Student: The target is an ABM domain-containing protein, with this sequence: MTEVLEITTLQLAGGLTAADFIDANTDINAYLRRQPGFRWRRIVQREDRTILDIVAYDDLARARAGAAGITGEMGDSPVHDTIDHSTVDWQMTTVLQHVEGPRR

The starting design is a 92-residue minibinder: SEIEKEIKTLEQVYKNFVEAKKEYKEAKKNSGGGGSKETLKAAKKRLKKFAYLLIFFLKQLLKEPDEYSPDLIKYIKKLLPIAEKVLEKLLQ

Backbone model:
Amino acid sequence: MTEVLEITTLQLAGGLTAADFIDANTDINAYLRRQPGFRWRRIVQREDRTILDIVAYDDLARARAGAAGITGEMGDSPVHDTIDHSTVDWQMTTVLQHVEGPRR
Amino acid sequence: SEIEKEIKTLEQVYKNFVEAKKEYKEAKKNSGGGGSKETLKAAKKRLKKFAYLLIFFLKQLLKEPDEYSPDLIKYIKKLLPIAEKVLEKLLQ
Repeated sequence: MTEVLEITTLQLAGGLTAADFIDANTDINAYLRRQPGFRWRRIVQREDRTILDIVAYDDLARARAGAAGITGEMGDSPVHDTIDHSTVDWQMTTVLQHVEGPRR
Repeated sequence: SEIEKEIKTLEQVYKNFVEAKKEYKEAKKNSGGGGSKETLKAAKKRLKKFAYLLIFFLKQLLKEPDEYSPDLIKYIKKLLPIAEKVLEKLLQ
């Protein structure tokens, strides 16, 4: 009912690039497409090179279950080796407004 | 259900951490004998990873403590400092 965004802020492990992180997410993206209530994912980078990983779900329960599997079922994913885990900030956010752009 | 998946995740993450800890202790014991430095280094890195994942997941569950049984929350609160101590030693 109420869309939730899981938002993760992280720095990459030393010497790795954003492209390395994207490549390491191939299995995570496949996992996410199988999760009930998964809507979309956007991985963005700030000017300071910080990664923001944004995953949208139908609701909070779906978001918590989806996030859980990234840690558990996908614990051996190469993505976890690309992250400086000491820098991770994680939050669940509720979408208050969505405005759709016109289709081209 | 979604809660069942979270409980199964806790079991998996804990199992991964315990197995990584066992492998690290074994590799560390063997490094004074015939074990390779690469094996010890890899085992240490793997234990760090699963310690971070366990700590992260325990903290996620504690953000919504009323969603889980009191016994589970007690267990999580007991386990968290143990995992944090292991990580602290690895980072020294």

Where does it sit on the target?

Tutor: Its first two helices cover a largely helical site, including the target's stretch from Ala61 to Gly72, along with Asp76, His80 and, on a strand, Trp90. Every structure and binding outcome here is predicted from a model, not measured. Each mutant is compared with the reference, the best design so far.

Student: Which way does affinity move with Glu2 to Met plus Lys5 to Val?

Tutor: It is predicted to stay put, so the starting design remains the reference. These first-helix mutations give up a salt bridge to target Arg62 and hydrogen bonds to target Tyr31 and Gln35. Met2 rests against target Ala61 and Arg64, and Val5 against Ala65. The polar links seem dispensable, or else new contacts from binder Thr9 compensate.

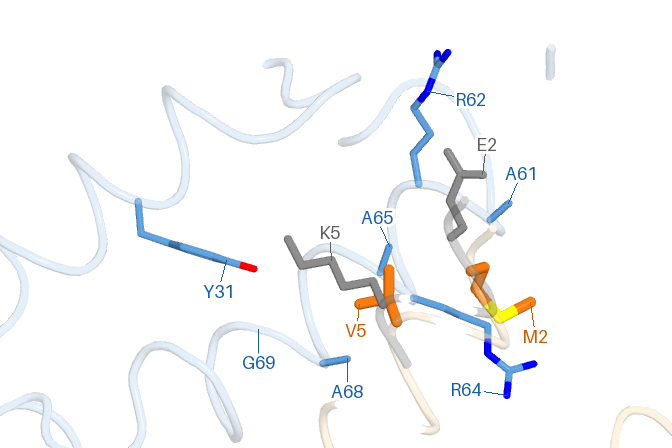
Glu2 to Met and Lys5 to Val near target Tyr31, Arg62 and Ala65, with old side chains gray, new ones orange and target residues blue. The close-ups each come from a single predicted structure, whose polar contacts are dashed; the description keeps to bonds found in a majority of the models.

Student: What happens to binding with Leu53 to Ile?

Tutor: Predicted binding gets much weaker. This second-helix position still meets target Thr71 and His80 and adds His85, but binder Arg46 loses its salt bridge to target Asp76, and binder Phe50 and Phe57 lose contacts too. Isoleucine branches close to the backbone, which may shift how the helix sits.

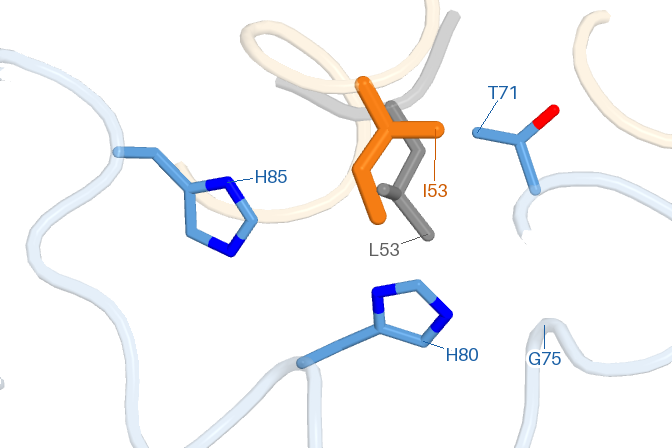
Leu53 to Ile beside target Thr71, His80 and His85.

Student: Should Lys5 to Glu count as a gain-of-binding mutant?

Tutor: No, it is predicted to lose a great deal. The hydrogen bonds to target Tyr31 and Gln35 disappear, as does binder Glu2's salt bridge to target Arg62. The earlier double mutant loses those harmlessly, so the new negative charge is the likelier cause.

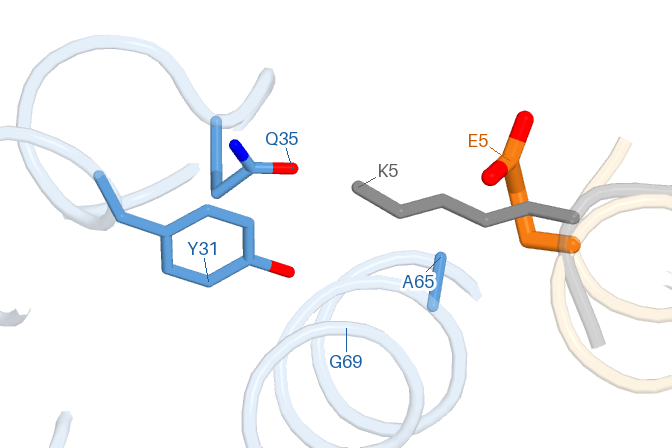
Lys5 to Glu near target Tyr31, Gln35 and Ala65.

Student: True or false: Phe57 to Leu would outperform the reference.

Tutor: True, it is predicted to bind better, and it becomes the reference. On the second helix, leucine keeps the ring's contact with target Ala68 but lets go of Thr71. Binder Lys49 switches its salt bridge from target Asp81 to Asp76 and hydrogen-bonds to the target's Gly75 backbone. A smaller nonpolar side chain may let the helix settle more comfortably.

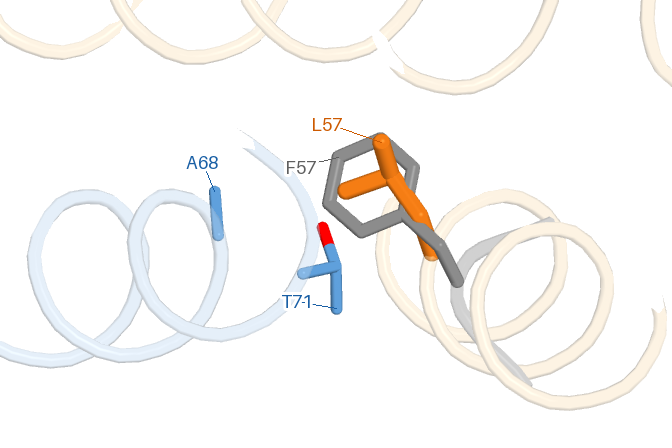
Phe57 to Leu beside target Ala68 and Thr71.

Student: Which binds more tightly, the Leu57 to Ser mutant or the reference?

Tutor: The reference, by a wide predicted margin. Serine hydrogen-bonds to target Thr71 but abandons Ala68. That bond apparently cannot replace leucine's nonpolar contact.

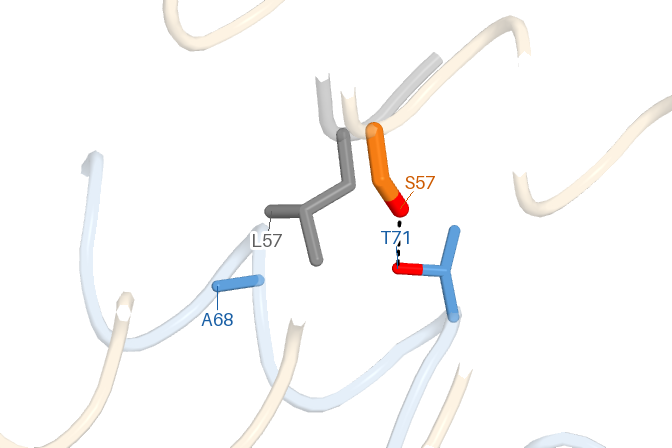
Leu57 to Ser with target Ala68 and Thr71.

Student: Does Leu61 to Asp make the binder stick better?

Tutor: No, modelled binding is worse. Either residue only grazes target Arg64, so the contacts don't explain it. Aspartate suits helices poorly and might unsettle the binder's second helix.

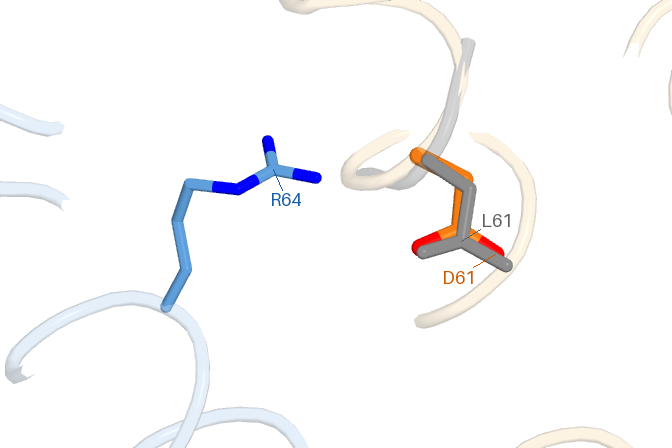
Leu61 to Asp near target Arg64.

Student: In which direction does Glu64 to Gln move the affinity?

Tutor: Neither, as far as the prediction goes. This binder loop residue lies against target Arg64 in both forms, suggesting that its charge matters little.

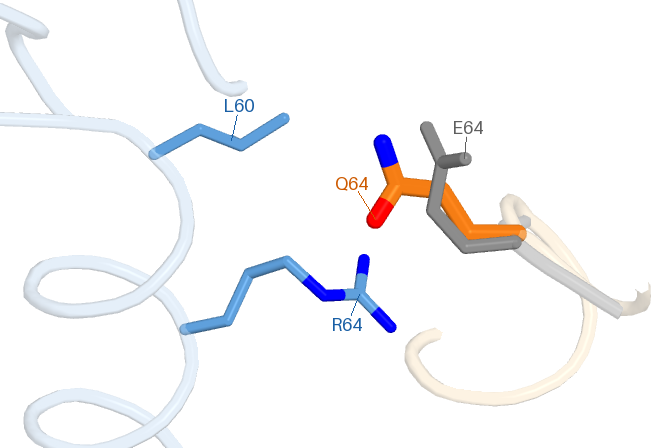
Binder Glu64 to Gln near target Leu60 and Arg64.

Student: What happens if we go with Gln60 to Thr?

Tutor: Computed binding is roughly unchanged. Gln60, on the second helix, hydrogen-bonds with target Arg64 and leans on it and Trp90. Threonine exchanges all that for a hydrogen bond to Trp90, while binder Glu6 and Leu57 gain contacts that may even out the trade.

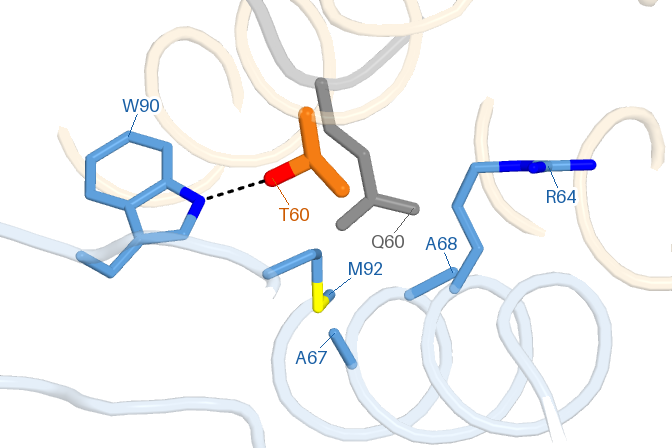
Gln60 to Thr near target Arg64 and Trp90.

Student: Is Lys49 to Met with Gln60 to Asn a gain-of-binding mutant?

Tutor: No, it is expected to lose binding. Met49, on the second helix, still touches target His80 but lacks lysine's bonds to target Gly75 and Asp76. The shorter Asn60 keeps a hydrogen bond to the target's Arg64 backbone but no longer reaches Trp90. Either mutation could be responsible.

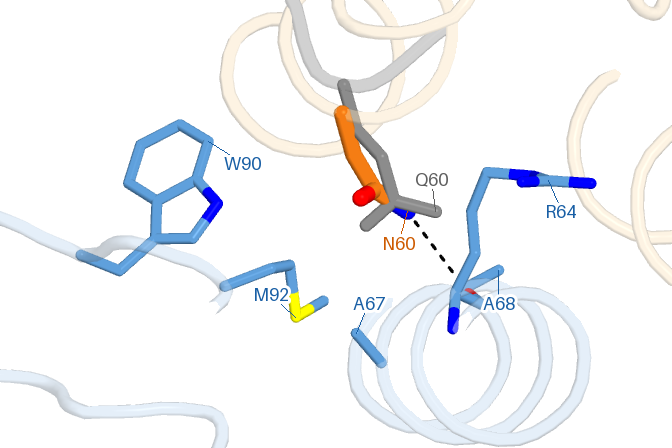
Gln60 to Asn near target Arg64 and Trp90.

Student: True or false: Thr9 to Ser with Gln60 to Met would beat the reference.

Tutor: True, predicted binding improves, and both mutations join Leu57 in the new reference. Ser9, on the first helix, stays against target Ala68 and adds a hydrogen bond to its backbone. Met60 keeps the backbone hydrogen bond to target Arg64, still lies along Arg64 and Trp90, and also reaches Ala68. A flexible nonpolar chain plausibly suits that patch, but neither mutation can take the credit alone.

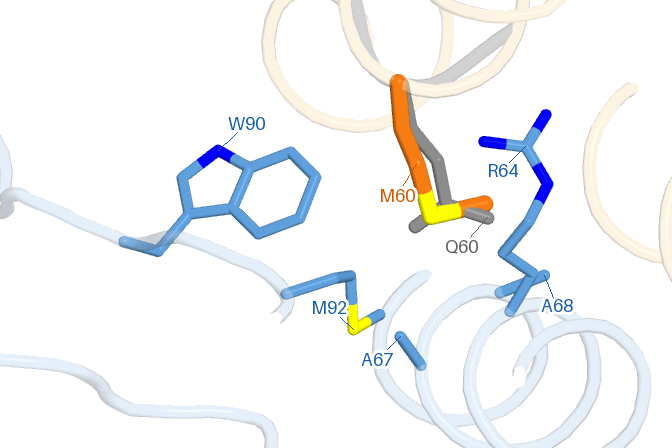
Gln60 to Met among target Arg64, Ala68 and Trp90.

Student: Compare Lys5 to Ser with this reference: which binds more tightly?

Tutor: Neither; they look equivalent in the model. Serine gives up lysine's contact with target Tyr31 and its hydrogen bond to Gln35, and hardly reaches Ala65. A new hydrogen bond from binder Ser9 to the target's Gly69 backbone may help offset that.

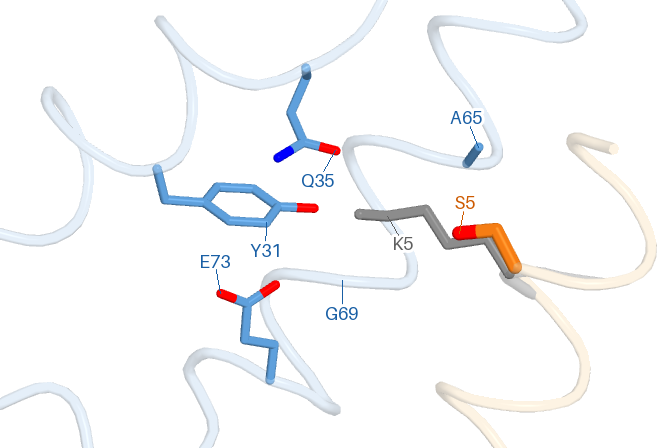
Lys5 to Ser near target Tyr31, Gln35 and Ala65.

Student: Does Leu53 to Ser give the binder a better grip?

Tutor: No, predicted binding stays about where it is. Serine keeps contact with target Thr71 and loses His80. Isoleucine's penalty therefore looks like a matter of shape more than a need for leucine, although the reference differs between the two mutants.

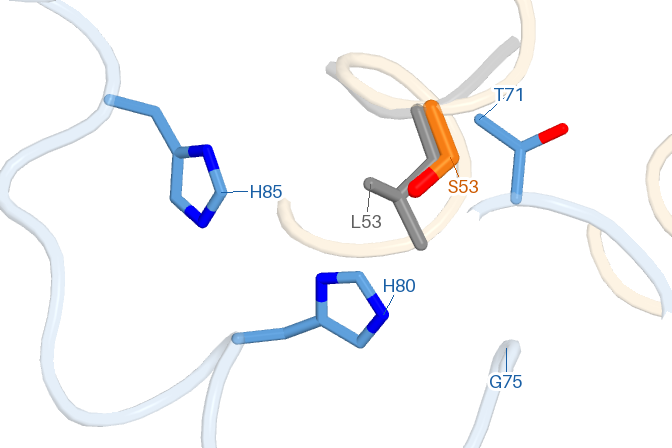
Leu53 to Ser beside target Thr71 and His80.

Student: Where does affinity go with Lys5 to Ile?

Tutor: Nowhere much, by prediction. Isoleucine retains target Ala65 but drops Tyr31 and Gln35, again suggesting that an uncharged residue can stand in for this lysine.

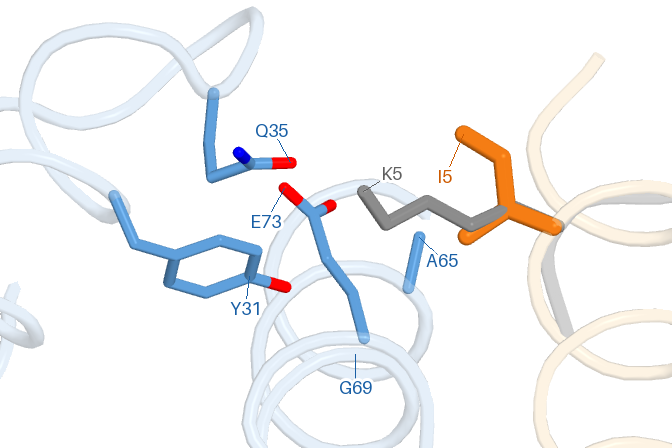
Lys5 to Ile with target Tyr31, Gln35 and Ala65.

Student: What does Phe50 to Ser plus Met60 to Leu do to binding?

Tutor: Very little change is predicted. On the second helix, Ser50 loses the ring's contact with target Gly75 and finds no lasting replacement. Leu60 preserves methionine's contacts and adds target Ala67. Both mutations may be harmless, or their effects may cancel.

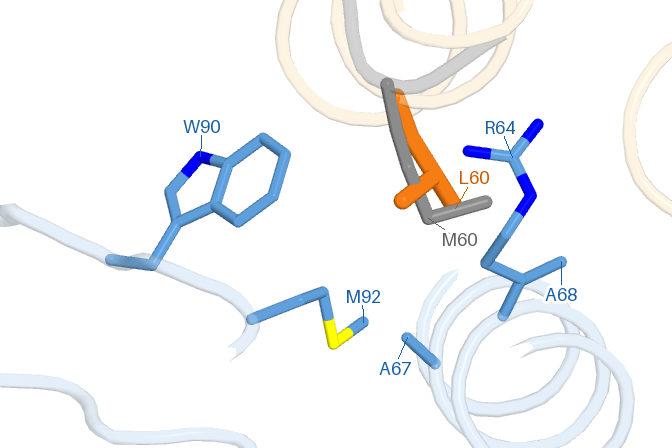
Met60 to Leu among target Arg64, Ala67, Ala68 and Trp90.

Student: Should Leu57 to Lys be considered a gain of binding?

Tutor: No, the predicted loss is large. Lysine replaces nonpolar contact with hydrogen bonds to target Thr71 and the Ala68 backbone, and binder Glu2 loses its salt bridge to target Arg62. As with serine, polar bonds seem a poor substitute here, and tucking a charge away from water is probably costly.

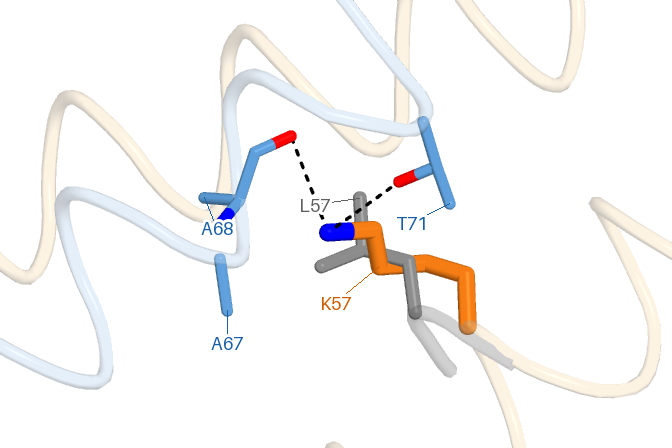
Leu57 to Lys beside target Ala67, Ala68 and Thr71.

Student: True or false: Glu6 to Tyr with Tyr52 to Gln would outperform the reference.

Tutor: False, it is expected to fall far short. Tyr6, on the first helix, keeps target Arg64 and Ala68 and adds Ala65. Gln52, on the second, holds target His85 but loses Ser86. Binder Met60 also loses its backbone hydrogen bond to target Arg64. Crowding by the new ring or removal of the old one could be to blame.

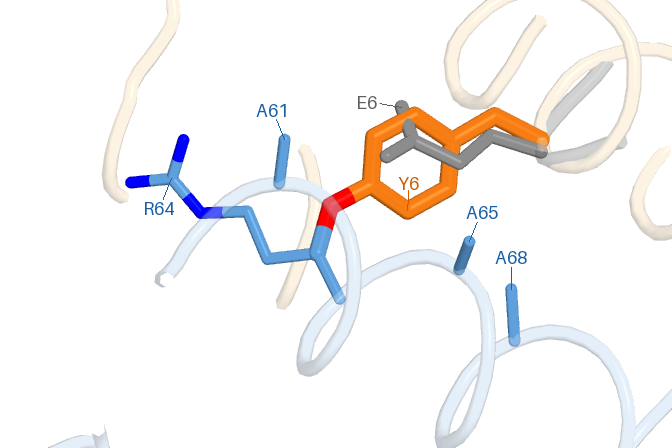
Glu6 to Tyr near target Arg64, Ala65 and Ala68.

Student: Between Leu61 to Ile and the reference, which binds more tightly?

Tutor: They are predicted to be about level. Like leucine, isoleucine merely brushes target Arg64. Given the aspartate result, a nonpolar residue here may serve the binder's own fold.

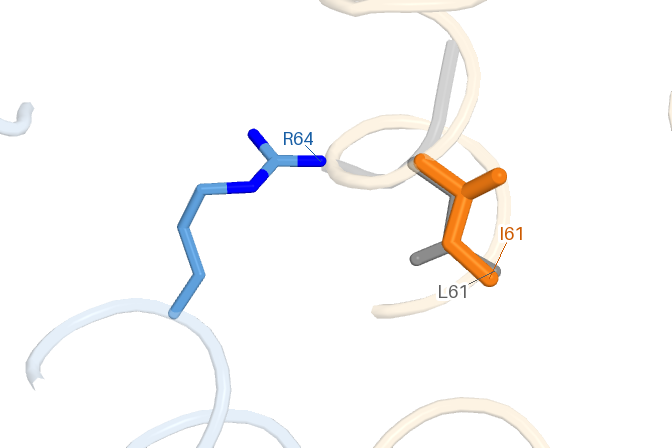
Leu61 to Ile near target Arg64.

Student: Does Glu2 to Leu with Gln12 to Leu help the binder stick?

Tutor: No, modelled binding stays roughly the same. On the first helix, Leu2 still meets target Ala61, Arg62 and Ala65 without the salt bridge, and Leu12 covers target Gly72 as glutamine does. Contact may matter more than polarity at these positions.

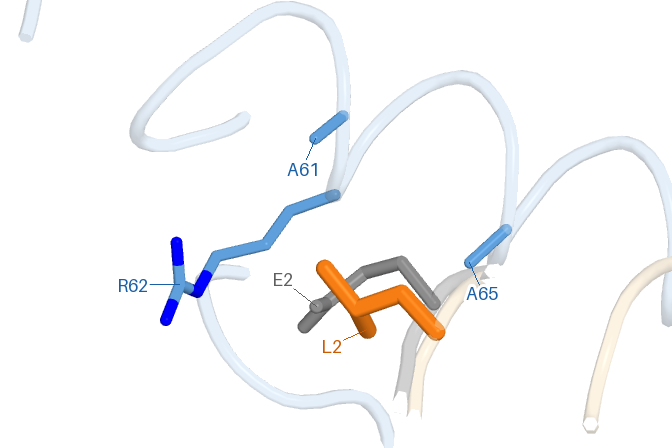
Glu2 to Leu beside target Ala61, Arg62 and Ala65.

Student: Which design is best overall?

Tutor: The one carrying Thr9 to Ser, Phe57 to Leu and Gln60 to Met. It is predicted to bind far better than the start, with a confidently modelled interface. Its sequence is: SEIEKEIKSLEQVYKNFVEAKKEYKEAKKNSGGGGSKETLKAAKKRLKKFAYLLIFLLKMLLKEPDEYSPDLIKYIKKLLPIAEKVLEKLLQ

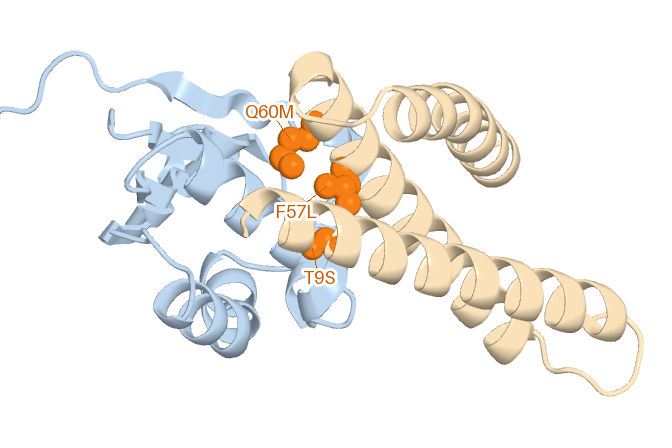
The final complex, with the target pale blue, the binder pale orange and the side chains that differ from the start as orange spheres.

Student: What does this target want from a binder?

Tutor: The predictions favor nonpolar side chains of moderate size over target Ala68 and Trp90. The clearest case is binder position 57, where leucine beats phenylalanine, and serine or lysine costs heavily. Methionine at 60 is favored together with serine at 9, which bonds to the target's backbone. Binder Phe56 against target Trp90, and binder Arg46 paired with target Asp76, also form part of the interface, though neither is mutated.

Binder positions 2, 5, 12 and 64 look more forgiving. The predictions argue against glutamate at 5, isoleucine at 53 and aspartate at 61. They also favor keeping binder Glu6, Lys49 and Tyr52, with less certainty, because each is changed only alongside another mutation.